Designing a nanobody against a BrnT family toxin

The target was a BrnT family toxin from Betaproteobacteria, possibly a single domain of the protein. Its binding site combined a hydrophobic patch, formed by helix, strand and loop residues, with several charged side chains.

Target sequence: MRPKHCLIDKGSSMAYIADMEFEWDETKNEACLRERGFDFAYVLKAFVDPDRLVRKDHRWDYGEDRFQLMGVVEERVFVVIYTVRKRAVRIISARKANSREVTQYENNASES

Starting nanobody (VHH): DVQLVESGGGLVQAGGSLRLSCAASGFTINDHIMYWGRQAPGKGREWVSGIIVSGNIIAYASSVKGRFTISRDNAKNTLYLQMNNLKPEDTALYYCARDEGLGDAVLYWGQGTQVTVSS

Predicted structure:
Amino acid sequence: MRPKHCLIDKGSSMAYIADMEFEWDETKNEACLRERGFDFAYVLKAFVDPDRLVRKDHRWDYGEDRFQLMGVVEERVFVVIYTVRKRAVRIISARKANSREVTQYENNASES
Amino acid sequence: DVQLVESGGGLVQAGGSLRLSCAASGFTINDHIMYWGRQAPGKGREWVSGIIVSGNIIAYASSVKGRFTISRDNAKNTLYLQMNNLKPEDTALYYCARDEGLGDAVLYWGQGTQVTVSS
């Protein structure tokens, strides 16, 4: 039986995550809260968004696969960078989406 | 074999309350993102609420926030939607659903349970 996978846009595949445990570097989390006004725990709700957009991040060789998620938290689109570990989703960074990204998110969500 | 069986719908007066249940079998809800959605007559499916069960991470559509509460009982492998202060516009067939993983919005849906709210 083929492993189950997630699809994003045009046939992209993502690994299934059986346990949705989340982790992060607490120093980065504290910096995000201080500098941006929200912490990583707040943006975990973006993963619940059924219209979230996820793509693999190829900008660098990170030594592991990294992903970019665009998803809504309390009516605002966020961009979350994460990686998948054996039993956890590790949050790398998070920020509010810019206007171009909001437009991209909204166009995709309306196709439903 | 995966099954989702919704129950608890019915006819209720505006301002009233209902509690929906979604009994899951064939998988463990704690391993998934679970949703409630609804479909009003002549409309497409609307997302209502979702939960990443293992982390208790919960979100709501703005139209129901403050009135509806998603919850679960992992021992019974059952998802709940407590609906309070119901309005006629909440009239719909309510479905629970299982997400297949990150990035894929395609969901395994149950058969649904009808909620009808009268004035």
């Amino acid at each position: 039986m083929r492993p189950k996978h997630c699809l994003i846009d045009k046939g992209s595949s993502m690994a299934y995550i059986a346990d949705m445990e989340f982790e992060w570097d607490e120093t980065k989390n504290e910096a995000c809260l201080r500098e941006r006004g929200f912490d990583f725990a707040y943006v975990l709700k973006a993963f619940v968004d059924p219209d979230r957009l996820v793509r693999k991040d190829h900008r660098w060789d990170y030594g592991e696969d990294r992903f970019q998620l665009m998803g809504v938290v309390e009516e605002r689109v966020f961009v979350v960078i994460y990686t998948v570990r054996k039993r956890a989703v590790r949050i790398i960074s998070a920020r509010k989406a810019n206007s171009r990204e909001v437009t991209q998110y909204e166009n995709n969500a309306s196709e439903s | 074999d995966v099954q989702l069986v919704e129950s608890g719908g019915g006819l209720v007066q505006a301002g009233g309350s209902l509690r929906l249940s979604c009994a899951a079998s064939g998988f463990t809800i704690n391993d998934h993102i679970m949703y409630w959605g609804r479909q009003a007559p002549g409309k497409g499916r609307e997302w209502v609420s979702g939960i990443i069960v293992s982390g208790n991470i919960i979100a709501y559509a703005s139209s129901v926030k403050g009135r509806f509460t998603i919850s679960r009982d992992n021992a019974k492998n059952t998802l709940y939607l407590q609906m309070n202060n119901l309005k006629p516009e909440d009239t719909a067939l309510y479905y629970c659903a299982r997400d297949e993983g990150l990035g894929d919005a395609v969901l395994y849906w149950g058969q649904g349970t009808q909620v009808t709210v009268s004035s």

All structures and outcomes here were computed, so the verdicts reflect predictions and not measured affinities. Residues are numbered sequentially along each chain, without an antibody numbering scheme.

In the starting model, the binder's Ile33, Ile52, Ile57 and Leu102 covered a patch including the target's Ile17, Met20, Phe22, Phe47 and Val48. The binder's Tyr35, Asp99 and Gly101 made polar contacts with target Arg52. Each candidate was built from the running best, initially this design, and compared with it.

The first candidate, Y35F with I57V, was expected to reduce affinity sharply. Tyr35 in CDR1 had rested on the target's Val48 and Pro50, hydrogen bonding to Arg52 and the Val48 backbone. Ile57 in CDR2 had lain against target Phe22, Leu44 and Lys45. The substitutions removed a hydroxyl and a little hydrophobic bulk, and either loss could have mattered. No reliable binding mode emerged.

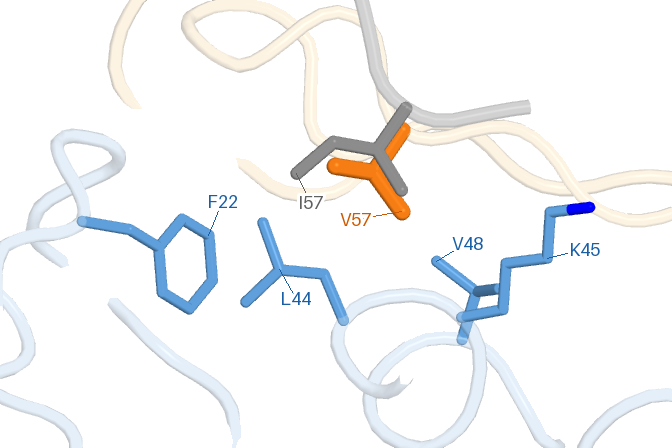
I57V near target Phe22, Leu44 and Lys45, with the old side chain in gray, the new one in orange and target residues in blue. In every panel, a dashed line is a polar contact in that particular model; the description keeps to bonds found in a majority of the models.

Pairing I57Y with A59N also gave a large drop in predicted affinity, and the binder could not be placed with confidence. Ala59 in CDR2 had touched target Val48. An aromatic ring at 57 may have been too bulky, or a polar amide at 59 may have suited the valine poorly.

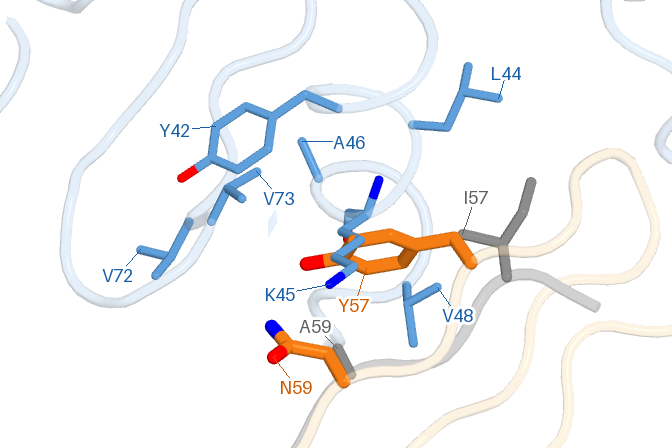
I57Y and A59N overlaid on the earlier pose, beside target Leu44, Lys45 and Val48.

In CDR3, E100D plus D104L was expected to weaken binding greatly. Glu100 had only grazed target Tyr16, and Asp104 had brushed target His5, Cys6, Leu7 and Arg52. The variant had no dependable pose, and such light contacts did not explain the loss.

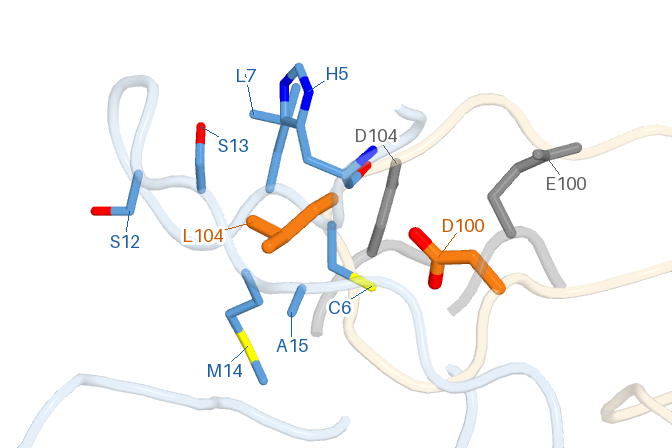
D104L and E100D overlaid on the earlier pose, with target His5, Cys6, Leu7 and Ser13.

D104N alone was expected to enhance affinity. Where the aspartate had hardly engaged, Asn104 lay against target Val54 and hydrogen bonded to its backbone. Asparagine is similar in size but neutral and able to donate a hydrogen bond, which probably suited this strand. The gain came even though binder Ser54 lost its bond to the backbone of target Met20. This candidate became the running best.

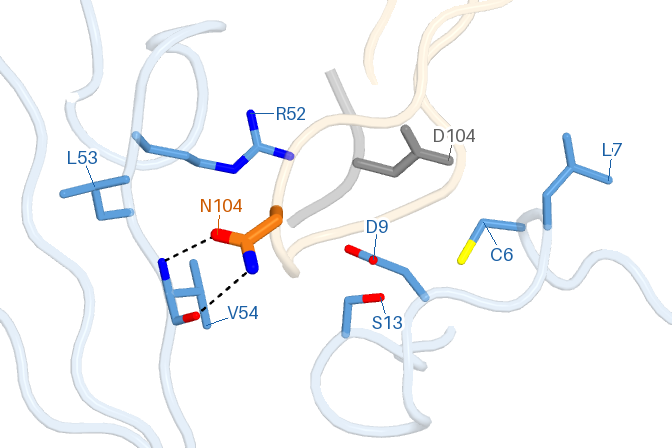
D104N with target Arg52, Leu53 and Val54.

Predicted affinity fell steeply with D31V and Y35K, both in CDR1. Asp31 had only skimmed target Ile17 and Ala18, whereas Tyr35 had supplied both packing and hydrogen bonds. Lysine would give up the ring and bring a positive charge near target Arg52. That was a plausible cause, but with two changes and no trustworthy pose it remained a guess.

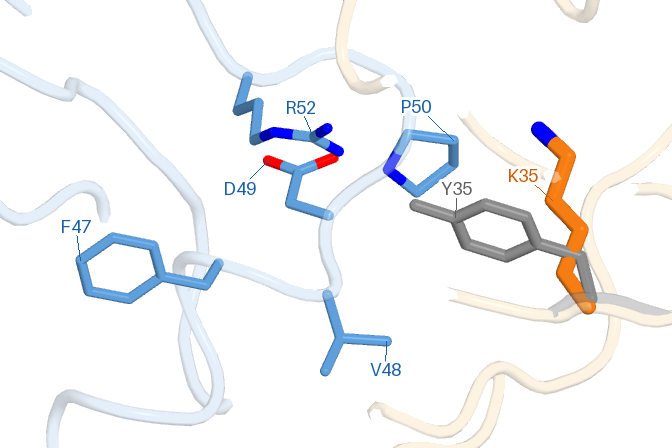
Y35K superimposed on the earlier pose, near target Val48, Pro50 and Arg52.

The single CDR2 substitution I52D was expected to reduce affinity severely. Ile52 had nestled against target Phe22, Phe47 and Val48, while the aspartate scarcely reached Val48. The binder shifted: its Ile33 picked up Val48, but its Ala59 lost that residue and its Leu102 lost target Val89. A charge was probably too costly to bury in this hydrophobic patch.

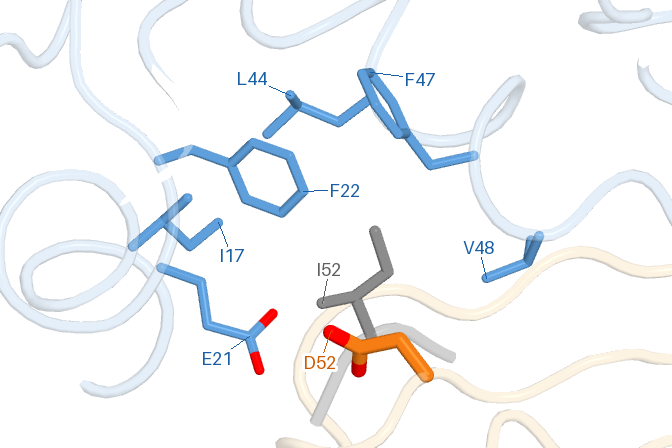
I52D with target Phe22, Phe47 and Val48.

Next came I57H with G103T, for which the expected affinity was much lower. No convincing complex formed in the model. Histidine put a more polar ring where Ile57 had packed, and Gly103 in CDR3 had bonded through its backbone to target Arg52. A branched threonine might have disfavored the loop shape behind that bond.

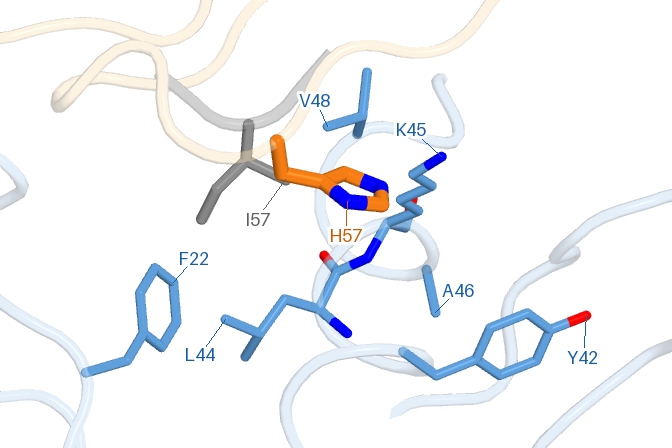
I57H placed on the earlier pose, near target Phe22, Leu44 and Lys45.

D99Y and A105V together were expected to cut affinity heavily. In CDR3, Asp99 had formed a salt bridge with target Arg52, and Ala105 had sat against target Pro50. Tyrosine could not supply the negative charge, and valine may have crowded the proline, though the pose was too uncertain to tell.

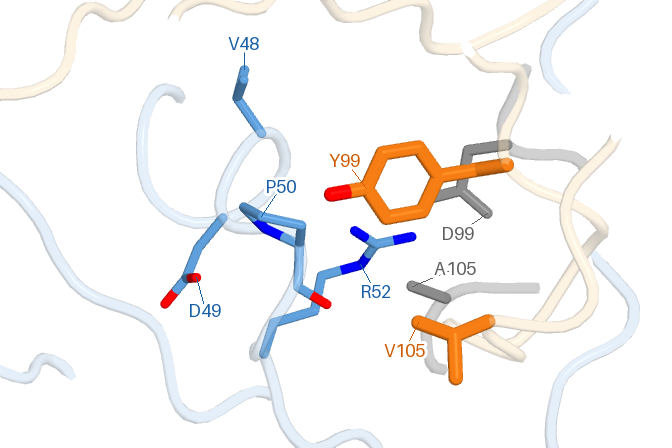
D99Y and A105V overlaid on the earlier pose, with target Pro50 and Arg52.

A large predicted loss also followed G103W with A105E, again without a reliable pose. Tryptophan replaced the flexible glycine that had bonded to target Arg52, and glutamate put a charge at the small nonpolar contact with target Pro50. Either could have unsettled CDR3.

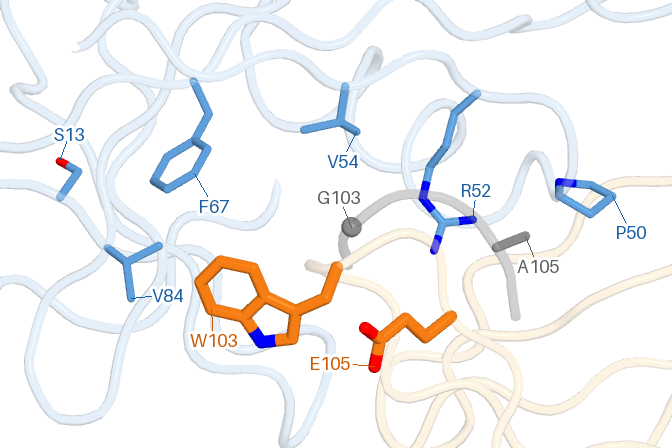
G103W and A105E with target Pro50, Arg52, Val54 and Phe67.

G50L, in CDR2, was expected to reduce affinity drastically. Gly50 had made only glancing contact with target Val48, and the leucine variant could not be positioned confidently. The light contact probably did not mean there was room for a large side chain.

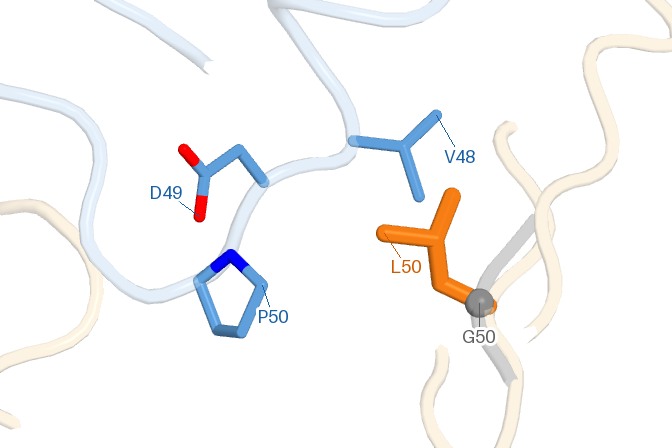
G50L superimposed on the earlier pose, beside target Val48, Asp49 and Pro50.

G55F with L102F was expected to enhance affinity. Gly55 in CDR2 had made no lasting contact, but Phe55 lay across target Ile17, Met20, Glu21 and Phe22. In CDR3, Phe102 kept leucine's contacts with target Ile17, Phe47 and Val89 and its backbone bond to Arg52, while adding Phe22. Elsewhere, binder Asp31 met target Tyr16 and binder Ser54 met target Ala18, although binder Ile52 lost Phe22. Fuller coverage of the hydrophobic patch likely explained the gain. Both substitutions joined D104N in the running best.

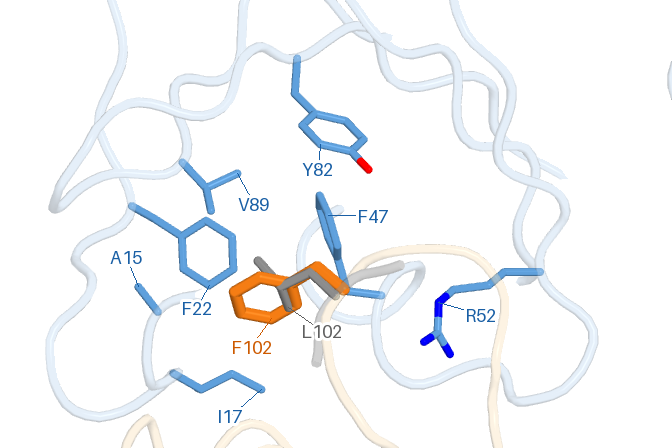
L102F among target Ile17, Phe22, Phe47 and Val89.

Tried on its own, I57Y lowered predicted affinity sharply and left no credible pose. This time the loss could be assigned to position 57. The surface formed by target Phe22, Leu44 and Lys45 apparently suited a compact aliphatic side chain better than a long phenolic one.

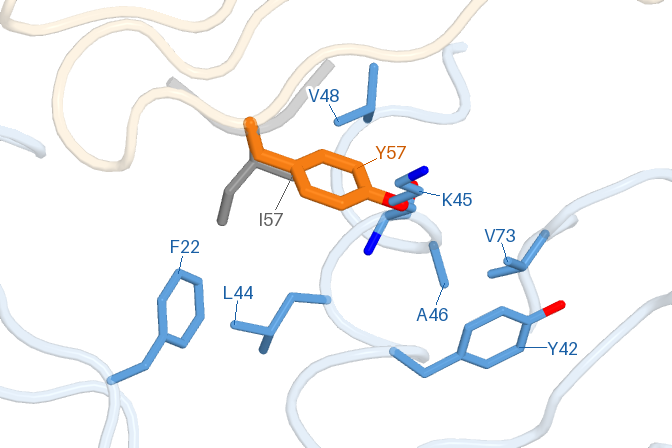
I57Y placed on the earlier pose, with target Phe22, Leu44 and Lys45.

The candidate carrying A59W and G101V was expected to bind far more weakly. Trp59 kept target Val48 and reached Pro50, but Val101 in CDR3 lost glycine's backbone bond to target Arg52 and merely brushed Phe47. The binder moved, and its Glu100 backbone took up a bond to Arg52. Some new packing appeared, while contacts with target Tyr16, Ile17 and Ala18 were lost. Added bulk at either position may have forced the shift.

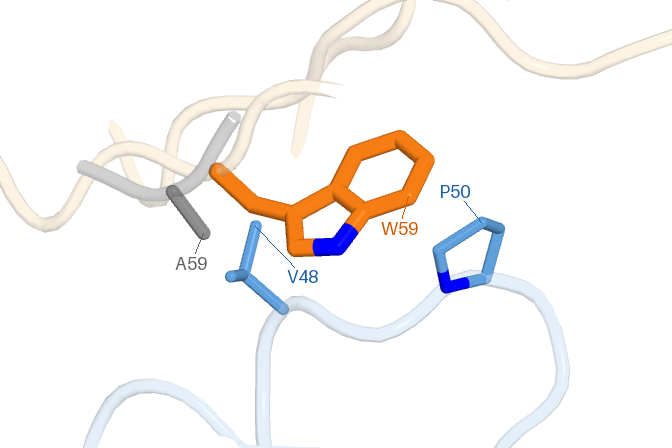
A59W with target Val48 and Pro50.

For I57W with G103I, the expectation was again a steep reduction in affinity. The model gave no dependable arrangement. Tryptophan may have been too large for Ile57's place beside target Leu44, and isoleucine may have strained the backbone that had bonded to target Arg52.

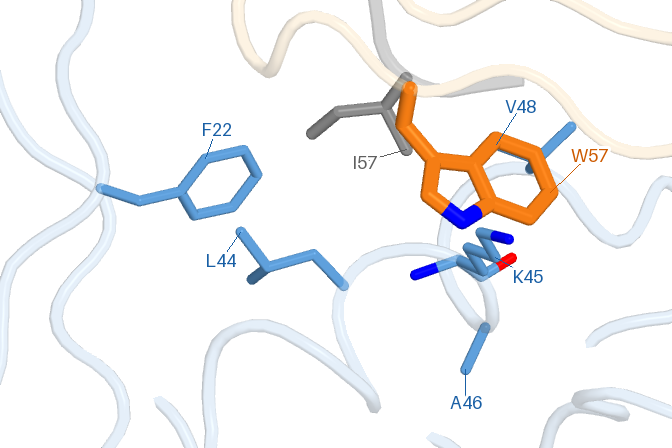
I57W overlaid on the earlier pose, near target Phe22, Leu44 and Lys45.

Y35F by itself was expected to reduce affinity. The ring still rested on target Val48 and Pro50, but the hydrogen bonds to Arg52 and the Val48 backbone were gone. New packing by binder Ile33 and Ile52 did not compensate, suggesting that the hydroxyl made a real contribution.

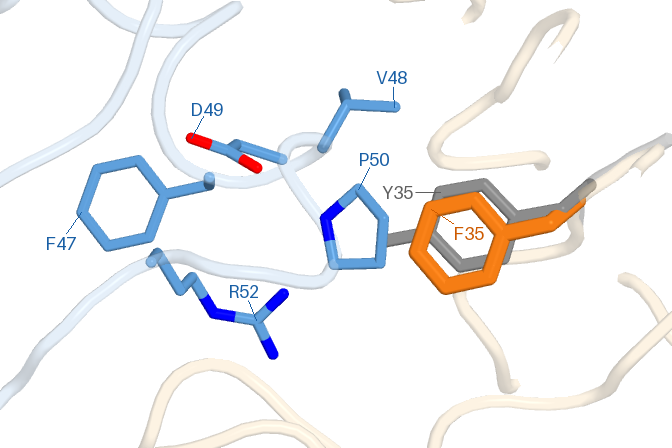
Y35F with target Val48, Pro50 and Arg52.

F27H with the reversion F102L left expected affinity essentially unchanged. Position 27 in CDR1 had no consistent target contact in either form. Leu102 kept target Ile17, Phe47 and the backbone bond to Arg52, but gave up Phe22 and Val89. Unless His27 masked a loss, this suggested that Phe55 had supplied most of the earlier paired gain. Neither substitution was kept.

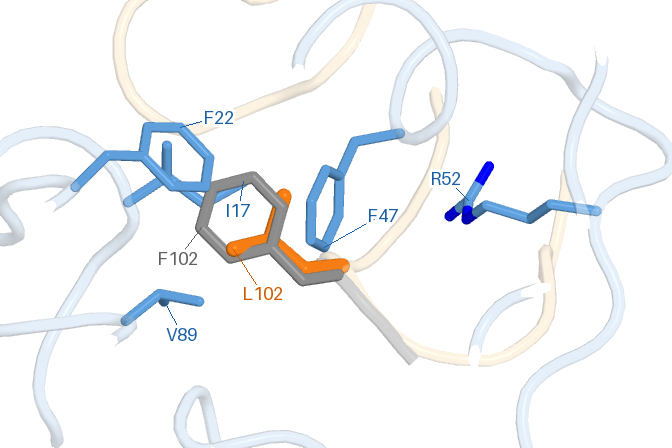
F102L among target Ile17, Phe22, Phe47 and Val89.

G50M was expected to reduce affinity by a wide margin. In place of glycine's faint contact with target Val48, there was no reliable pose at all. Flexible methionine fared like leucine, which again pointed to a lack of space.

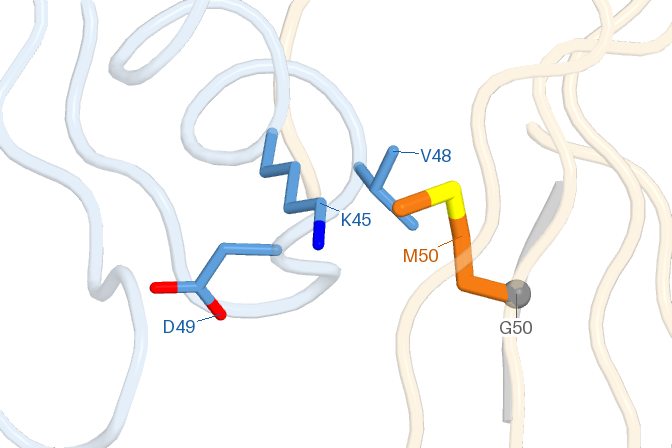
G50M superimposed on the earlier pose, near target Lys45, Val48 and Asp49.

The best design overall carried G55F, L102F and D104N. Its interface was modelled with confidence, and its predicted affinity was far above that of the starting nanobody.

Final sequence: DVQLVESGGGLVQAGGSLRLSCAASGFTINDHIMYWGRQAPGKGREWVSGIIVSFNIIAYASSVKGRFTISRDNAKNTLYLQMNNLKPEDTALYYCARDEGFGNAVLYWGQGTQVTVSS

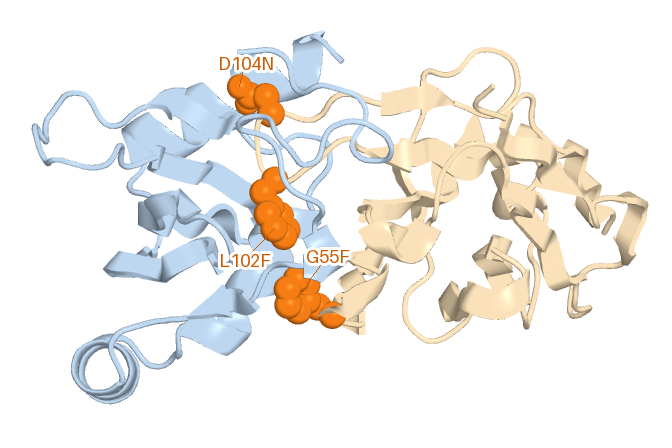
The whole final complex, with the target in pale blue, the binder in pale orange and the G55F, L102F and D104N side chains as orange spheres.

For this target, the predictions favored hydrophobic coverage of the patch around its Ile17, Phe22, Phe47 and Val48. On the binder, that meant isoleucine at 52 and 57, phenylalanine at 55, and either leucine or phenylalanine at 102. They also favored keeping the polar network around target Arg52, made by the binder's Tyr35 hydroxyl, Asp99 carboxylate and backbone at 101 to 103, with a neutral amide at 104 to reach target Val54. The clearest things to avoid were large side chains at binder position 50, aspartate at 52, tyrosine at 57 and loss of the hydroxyl at 35. Keeping Ala59, Gly101, Gly103 and Ala105 small also looked prudent, although these positions, like Asp99, were only ever changed alongside another.